Biochemist: The target is the alkaline phosphatase synthesis transcriptional regulatory protein SphR, from Eubacteriales.

Target sequence: MLTGYRCGCDDYIAKPFSVNVLKQKITVLLKRTQNDKAIFKYEGLTVDYDKMLVTINDTECKLTPTEYKLLSYMTTNQGKVLTRSILLEQIWDSDGNYVDENTLSVYIRRLRAKLEKNVAAPQYVRTVFGIGYTLGE

Starting nanobody, numbered sequentially: QVQLVESGGGLVQAGGSLRLSCAASGSTFEYLLVGWYRQAPGKERELVAAISGLRRRTYYADSVKGRFTISRDNAKNTVYLQMNSLKPEDTAVYYCAAQYLDRFDLYWGQGTQVTVSS

The predicted pose of the binder on its target:
Amino acid sequence: MLTGYRCGCDDYIAKPFSVNVLKQKITVLLKRTQNDKAIFKYEGLTVDYDKMLVTINDTECKLTPTEYKLLSYMTTNQGKVLTRSILLEQIWDSDGNYVDENTLSVYIRRLRAKLEKNVAAPQYVRTVFGIGYTLGE
Amino acid sequence: QVQLVESGGGLVQAGGSLRLSCAASGSTFEYLLVGWYRQAPGKERELVAAISGLRRRTYYADSVKGRFTISRDNAKNTVYLQMNSLKPEDTAVYYCAAQYLDRFDLYWGQGTQVTVSS
């Protein structure tokens, strides 16, 4: 369960204590995805995972592959607080890429520019003070 | 870069009230997330309360819920922490911190001492 992250807490998964524990957490997430609907809906945002199609207020929103991967992970974990380290690991490190610490901020900004009516008061991609990000409420 | 100045700390009797202020300059204040941390001697710094910019969403640590209220006045570029029903355990240096929506770094004030006597 990825809900072990809290405000002001260190990322418990960041320690390299067991690859098997990390693989188990990934397996649980994949099983939940298999049991979930093929379509995510939250207010004006819709994600069709089978078609890789994103719409905002019924208008298609074109994302790059990395933007889609980021949004897909966040919507699958709606309402959970996702730390910077978890997002970097899930989106980039699984592809064998090393990225600097600012890469996530760039992609969060790009997603907000495409999804939010007002990027200064985000509705979907929200900042959780001092920790990371979350999708919605 | 945003700069933060705290004020309003001091000595107060248990059961009393105190209002901390955090004035911000050098940035578009209404878009900042602002929080209050505290650090008692020998303890780690802990987040006490936070408030978002335009939507004014708030967070409170369990130890202060119902006693502390965070608010913001965007016209004055100031965040307040109203602390009621103070306890000796609330004694700490209180720090204001700010975060831009698209950055990870926190920008800190210099802190203000709050001492609650029994």

Structural biologist: All structures and effects here come from comparing computer predictions, with nothing measured.

Biochemist: The first mutant changes the binder's arginine 57 to lysine, tyrosine 59 to proline and leucine 106 to tyrosine. What happens?

Structural biologist: The starting nanobody has no reliable placement on the target, so the old contacts are unknown. The mutant is expected to be a weaker binder, and its placement is uncertain too.

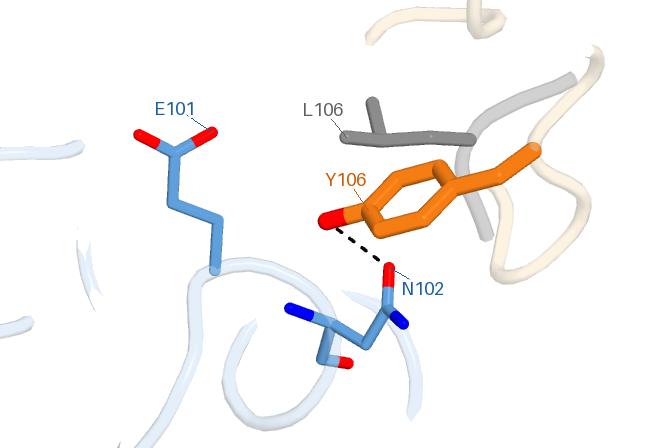
Leucine 106 to tyrosine, old binder overlaid on the new pose, with target Glu101 and Asn102; old side chains are gray, new ones orange and target residues blue. The close-ups each come from a single predicted structure, whose polar contacts are dashed; the text goes by what most predictions agree on, which may be fewer bonds.

Biochemist: What about leucine 33 to proline, leucine 54 to glycine and leucine 101 to proline?

Structural biologist: These are predicted to diminish binding. Proline and glycine alter a loop's flexibility, but neither model is dependable enough to suggest a cause.

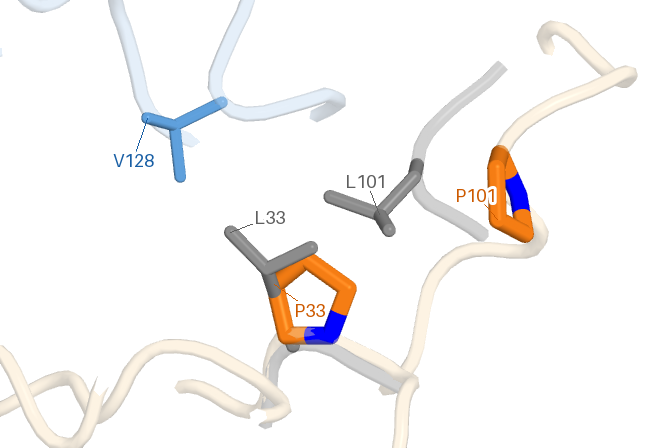
Leucines 33 and 101 to proline, old binder overlaid on the new pose, with target Val128.

Biochemist: And tyrosine 31 to leucine, arginine 57 to leucine and alanine 98 to glutamine?

Structural biologist: The calculation disfavors this set, which alters all three CDR loops without yielding a definite interface.

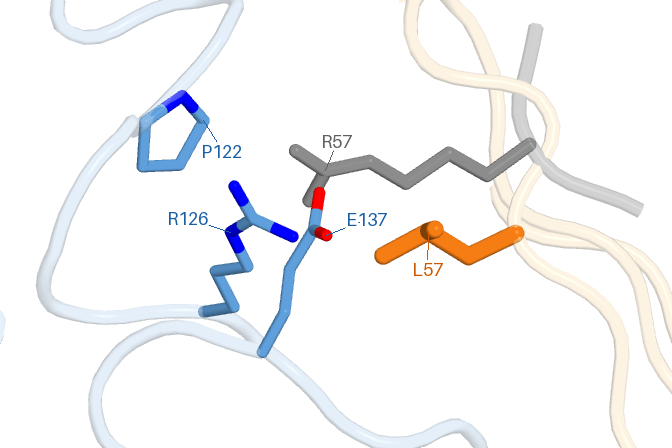
Arginine 57 to leucine, with target Pro122, Arg126 and Glu137.

Biochemist: Suppose we change tyrosine 31 to phenylalanine, arginine 55 to tyrosine and arginine 103 to asparagine?

Structural biologist: That is expected to reduce affinity. Two positive charges go, but the docking is too uncertain to say whether they matter.

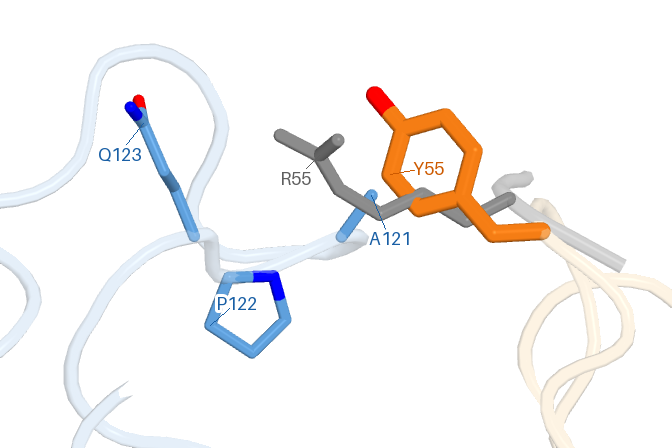
Arginine 55 to tyrosine, with target Ala121, Pro122 and Gln123.

Biochemist: How does leucine 106 to tyrosine fare alone?

Structural biologist: This CDR3 mutation is disfavored by the calculation even without its earlier partners. There are no trustworthy contacts to explain why.

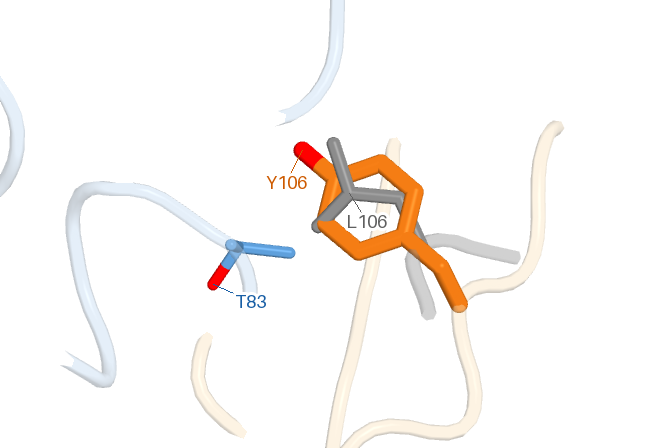
Leucine 106 to tyrosine, old binder overlaid on the new pose, with target Thr83.

Biochemist: What of tyrosine 31 to phenylalanine, glutamine 99 to valine and phenylalanine 104 to tyrosine?

Structural biologist: A weaker binder is expected, again with no settled position on the target.

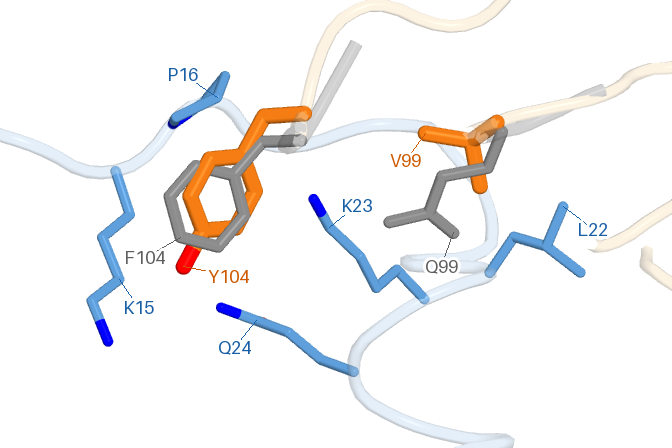
Glutamine 99 to valine and phenylalanine 104 to tyrosine, old binder overlaid on the new pose, with target Lys15, Pro16 and Leu22 through Gln24.

Biochemist: And leucine 33 to phenylalanine by itself?

Structural biologist: Placing that ring in CDR1 is predicted to diminish binding, and the binder's orientation stays unresolved.

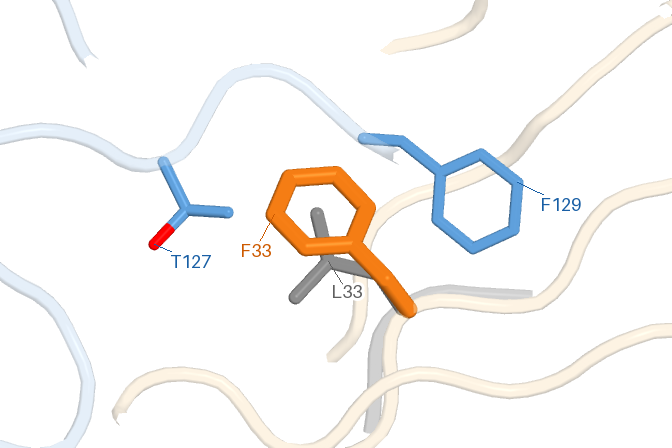
Leucine 33 to phenylalanine, with target Thr127 and Phe129.

Biochemist: How about leucine 33 to methionine, glycine 35 to tryptophan and arginine 57 to glycine?

Structural biologist: Together they are expected to reduce affinity, with no credible pose to show why. The parent sequence is still the starting one.

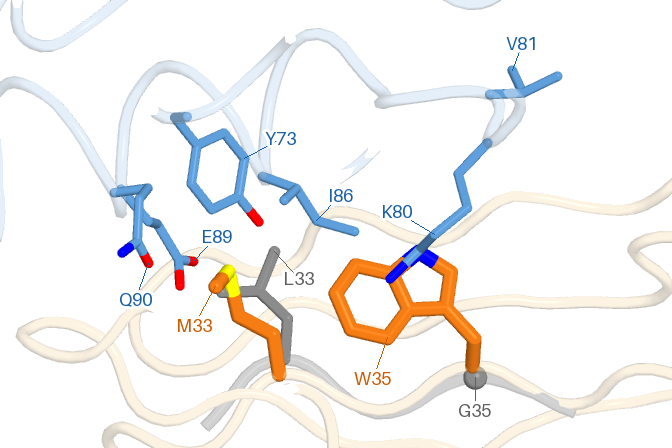
Leucine 33 to methionine and glycine 35 to tryptophan, old binder overlaid on the new pose, with target residues including Tyr73, Val81 and Ile86.

Biochemist: What about serine 52 to threonine, tyrosine 59 to serine and phenylalanine 104 to isoleucine?

Structural biologist: This mutant is predicted to boost binding and becomes the parent sequence. It has a credible pose, with Ile104 in CDR3 resting against the target's Arg84, Gly132 and Tyr133. Thr52 and Ser59 in CDR2 make no consistent contact. A compact, branched hydrocarbon may fit that surface better than a ring, though no mutation is isolated here.

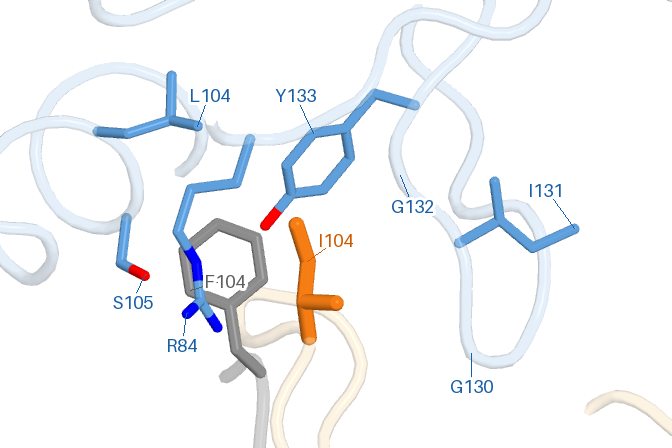
Phenylalanine 104 to isoleucine, with target residues including Arg84, Gly132 and Tyr133.

Biochemist: From there, what do leucine 33 to phenylalanine, valine 34 to phenylalanine and leucine 54 to proline do?

Structural biologist: Leu33 lies against the target's Thr127 and Phe129, Val34 grazes Phe129, and Leu54 meets Ala120. The mutant is expected to be a much stronger binder, so all three carry forward. Both phenylalanines keep their predecessors' partners, while Pro54 shifts to target Ala121.

The binder's Thr52 and Ala97 now also meet Phe129. Its Arg57 gains a hydrogen bond to the backbone of target Pro122 but loses a salt bridge to Glu137, and its Arg55 lets go of Ala121. Fuller enclosure of Phe129 and a stiffer CDR2 may explain the gain. Phe33 alone is disfavored in the starting sequence, so any benefit from it probably depends on context.

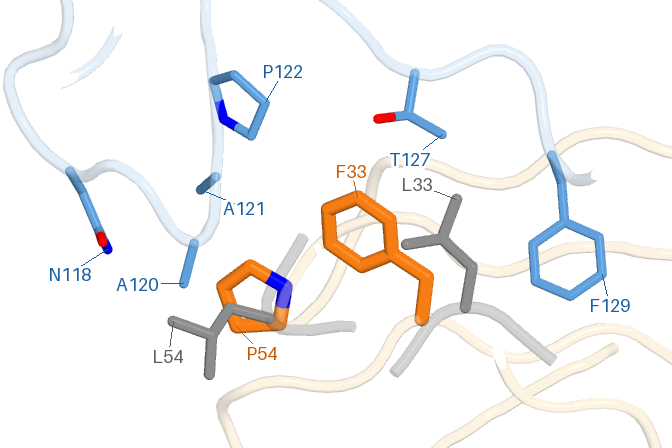
Leucine 33 to phenylalanine and leucine 54 to proline, with target residues including Ala120, Ala121, Thr127 and Phe129.

Biochemist: And tyrosine 31 to aspartate?

Structural biologist: Tyr31, in CDR1, has no consistent contact with the target. The mutation is expected to enhance affinity and joins the parent sequence. Asp31 finds no steady partner either, so contacts don't explain this. A negative charge might suit this arginine-rich site from a distance, but that is conjecture.

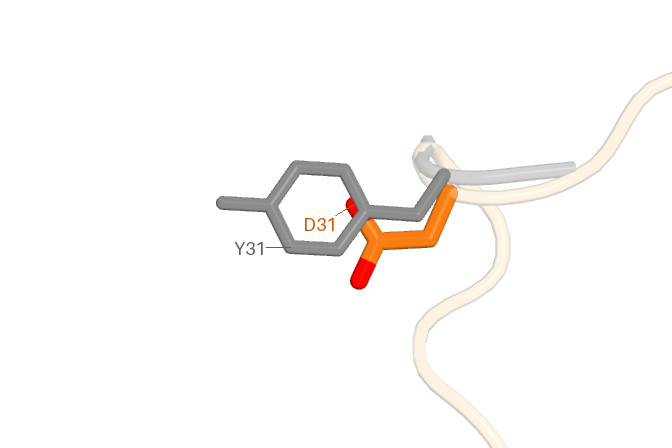
Tyrosine 31 to aspartate, with no target residue close enough to draw.

Biochemist: What about nearby threonine 28 to isoleucine?

Structural biologist: Thr28 also lacks a steady target partner. The change is predicted to diminish binding sharply. Ile28 makes no lasting contact, yet the interface shifts: the binder's Leu47 meets target Phe129 and its Pro54 meets Ala120, while its Arg57 loses the hydrogen bond to Pro122 and its Ile104 leaves Gly130. Perhaps replacing a polar side chain with a greasy one reshapes CDR1 and tilts the binder.

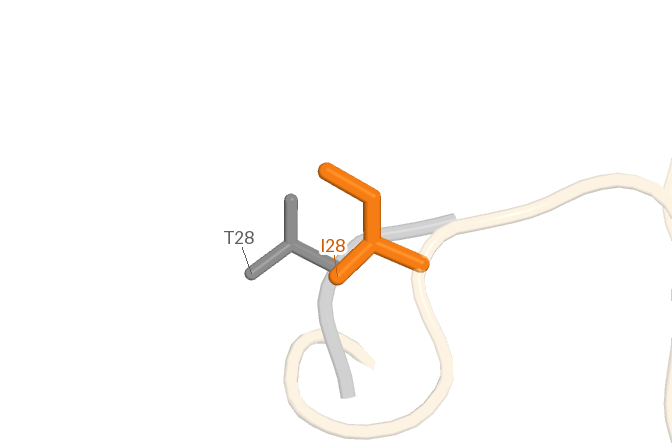
Threonine 28 to isoleucine, with no target residue close enough to draw.

Biochemist: In CDR3, how do leucine 101 to isoleucine, isoleucine 104 to threonine and leucine 106 to tyrosine fare?

Structural biologist: Leu101 makes backbone hydrogen bonds with the target's Arg112 and Thr127 and leans on Ala120. Ile104 covers target Gly130 through Tyr133, and Leu106 touches Phe129 and Gly130. The calculation strongly disfavors this mutant, which has no dependable pose. Branching near the backbone at 101, polarity at 104 or bulk at 106 could each upset a close fit.

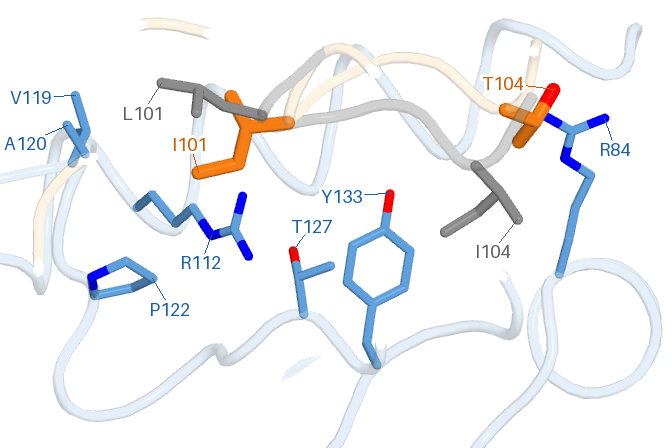
Leucine 101 to isoleucine and isoleucine 104 to threonine, overlaid on the parent's pose, with target residues including Arg112, Ala120, Thr127 and Tyr133.

Biochemist: And phenylalanine 33 to valine, threonine 52 to asparagine and alanine 98 to asparagine?

Structural biologist: All three touch target Phe129, Ala98 only lightly, and Phe33 also meets Thr127. A far weaker binder is expected, and the pose becomes uncertain. Less bulk and more polarity around Phe129 plausibly spoil its hydrophobic cradle, though the individual effects can't be separated.

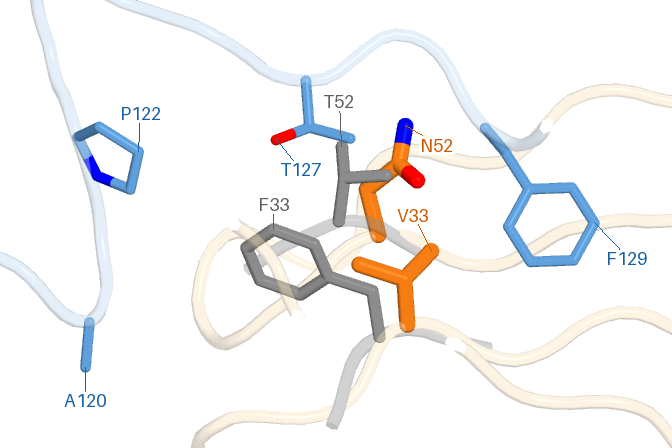
Phenylalanine 33 to valine and threonine 52 to asparagine, with target Ala120, Pro122, Thr127 and Phe129.

Biochemist: What about proline 54 to phenylalanine, arginine 57 to isoleucine and alanine 98 to lysine?

Structural biologist: Pro54 and Arg57 both rest on target Ala121. Arg57 also hydrogen-bonds to the backbone of Ala121 and Pro122, despite the like charge of target Arg126 nearby, and Ala98 brushes Phe129. The mutations are expected to reduce affinity greatly, leaving no reliable placement. Isoleucine's side chain cannot make those hydrogen bonds, but a looser CDR2 or a charge near Phe129 could also be responsible.

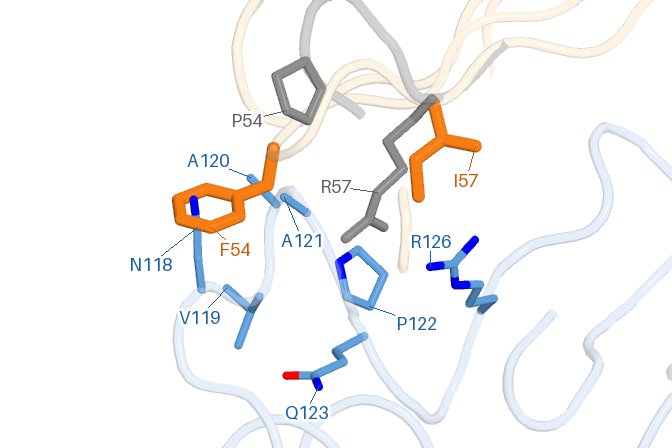
Proline 54 to phenylalanine and arginine 57 to isoleucine, overlaid on the parent's pose, with target residues including Ala121, Pro122 and Arg126.

Biochemist: And threonine 52 to asparagine, arginine 57 to lysine and arginine 103 to phenylalanine?

Structural biologist: Thr52 sits against target Phe129, Arg57 holds the Ala121 and Pro122 backbone, and Arg103 skims target Ser105 and Tyr133. This set is predicted to diminish binding severely, and the pose is again unclear. Lysine keeps the charge but may not bridge two backbone groups as arginine can. Asparagine's polarity or the new ring could equally matter.

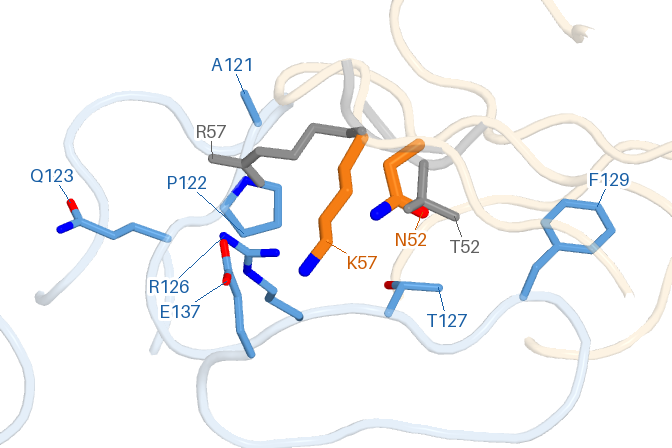
Threonine 52 to asparagine and arginine 57 to lysine, overlaid on the parent's pose, with target residues including Ala121, Pro122 and Phe129.

Biochemist: Which design comes out best overall?

Structural biologist: The one carrying Asp31, Phe33, Phe34, Thr52, Pro54, Ser59 and Ile104. It is expected to be a much stronger binder than the start, and its interface is predicted with confidence.

Final sequence: QVQLVESGGGLVQAGGSLRLSCAASGSTFEDLFFGWYRQAPGKERELVAAITGPRRRTSYADSVKGRFTISRDNAKNTVYLQMNSLKPEDTAVYYCAAQYLDRIDLYWGQGTQVTVSS

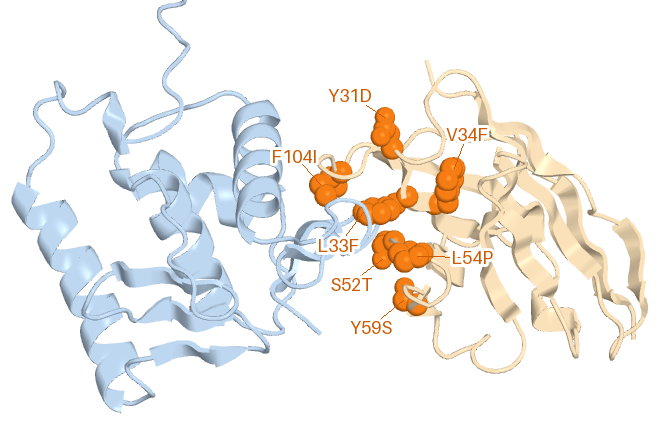
The final complex, target pale blue and binder pale orange, with side chains that differ from the start as orange spheres.

Biochemist: So what does this target want from a binder?

Structural biologist: The predictions favor a snug, largely nonpolar cradle for target Phe129, built from the binder's Phe33, Tyr37, Ala50, Thr52, Ala97, Gln99 and Leu106. In CDR2, they favor proline at 54 and arginine at 57 against the target's Ala121 and Pro122 loop.

In CDR3, aliphatic Leu101 and Ile104 cover target Ala120 and Gly130 through Tyr133. Acidic Asp102 and Asp105 pair with target Arg109 and Arg84 respectively, though neither aspartate is varied here. Hydrogen bonds involving the backbone further secure the binder's Gln99, Leu101 and Asp102.

Mostly on the evidence of combined mutations, the predictions argue against shrinking the cradle or making it more polar, replacing Arg57, or disturbing CDR3's aliphatic side chains. Away from the interface, single mutations favor aspartate over tyrosine at binder position 31 and keeping threonine rather than isoleucine at 28.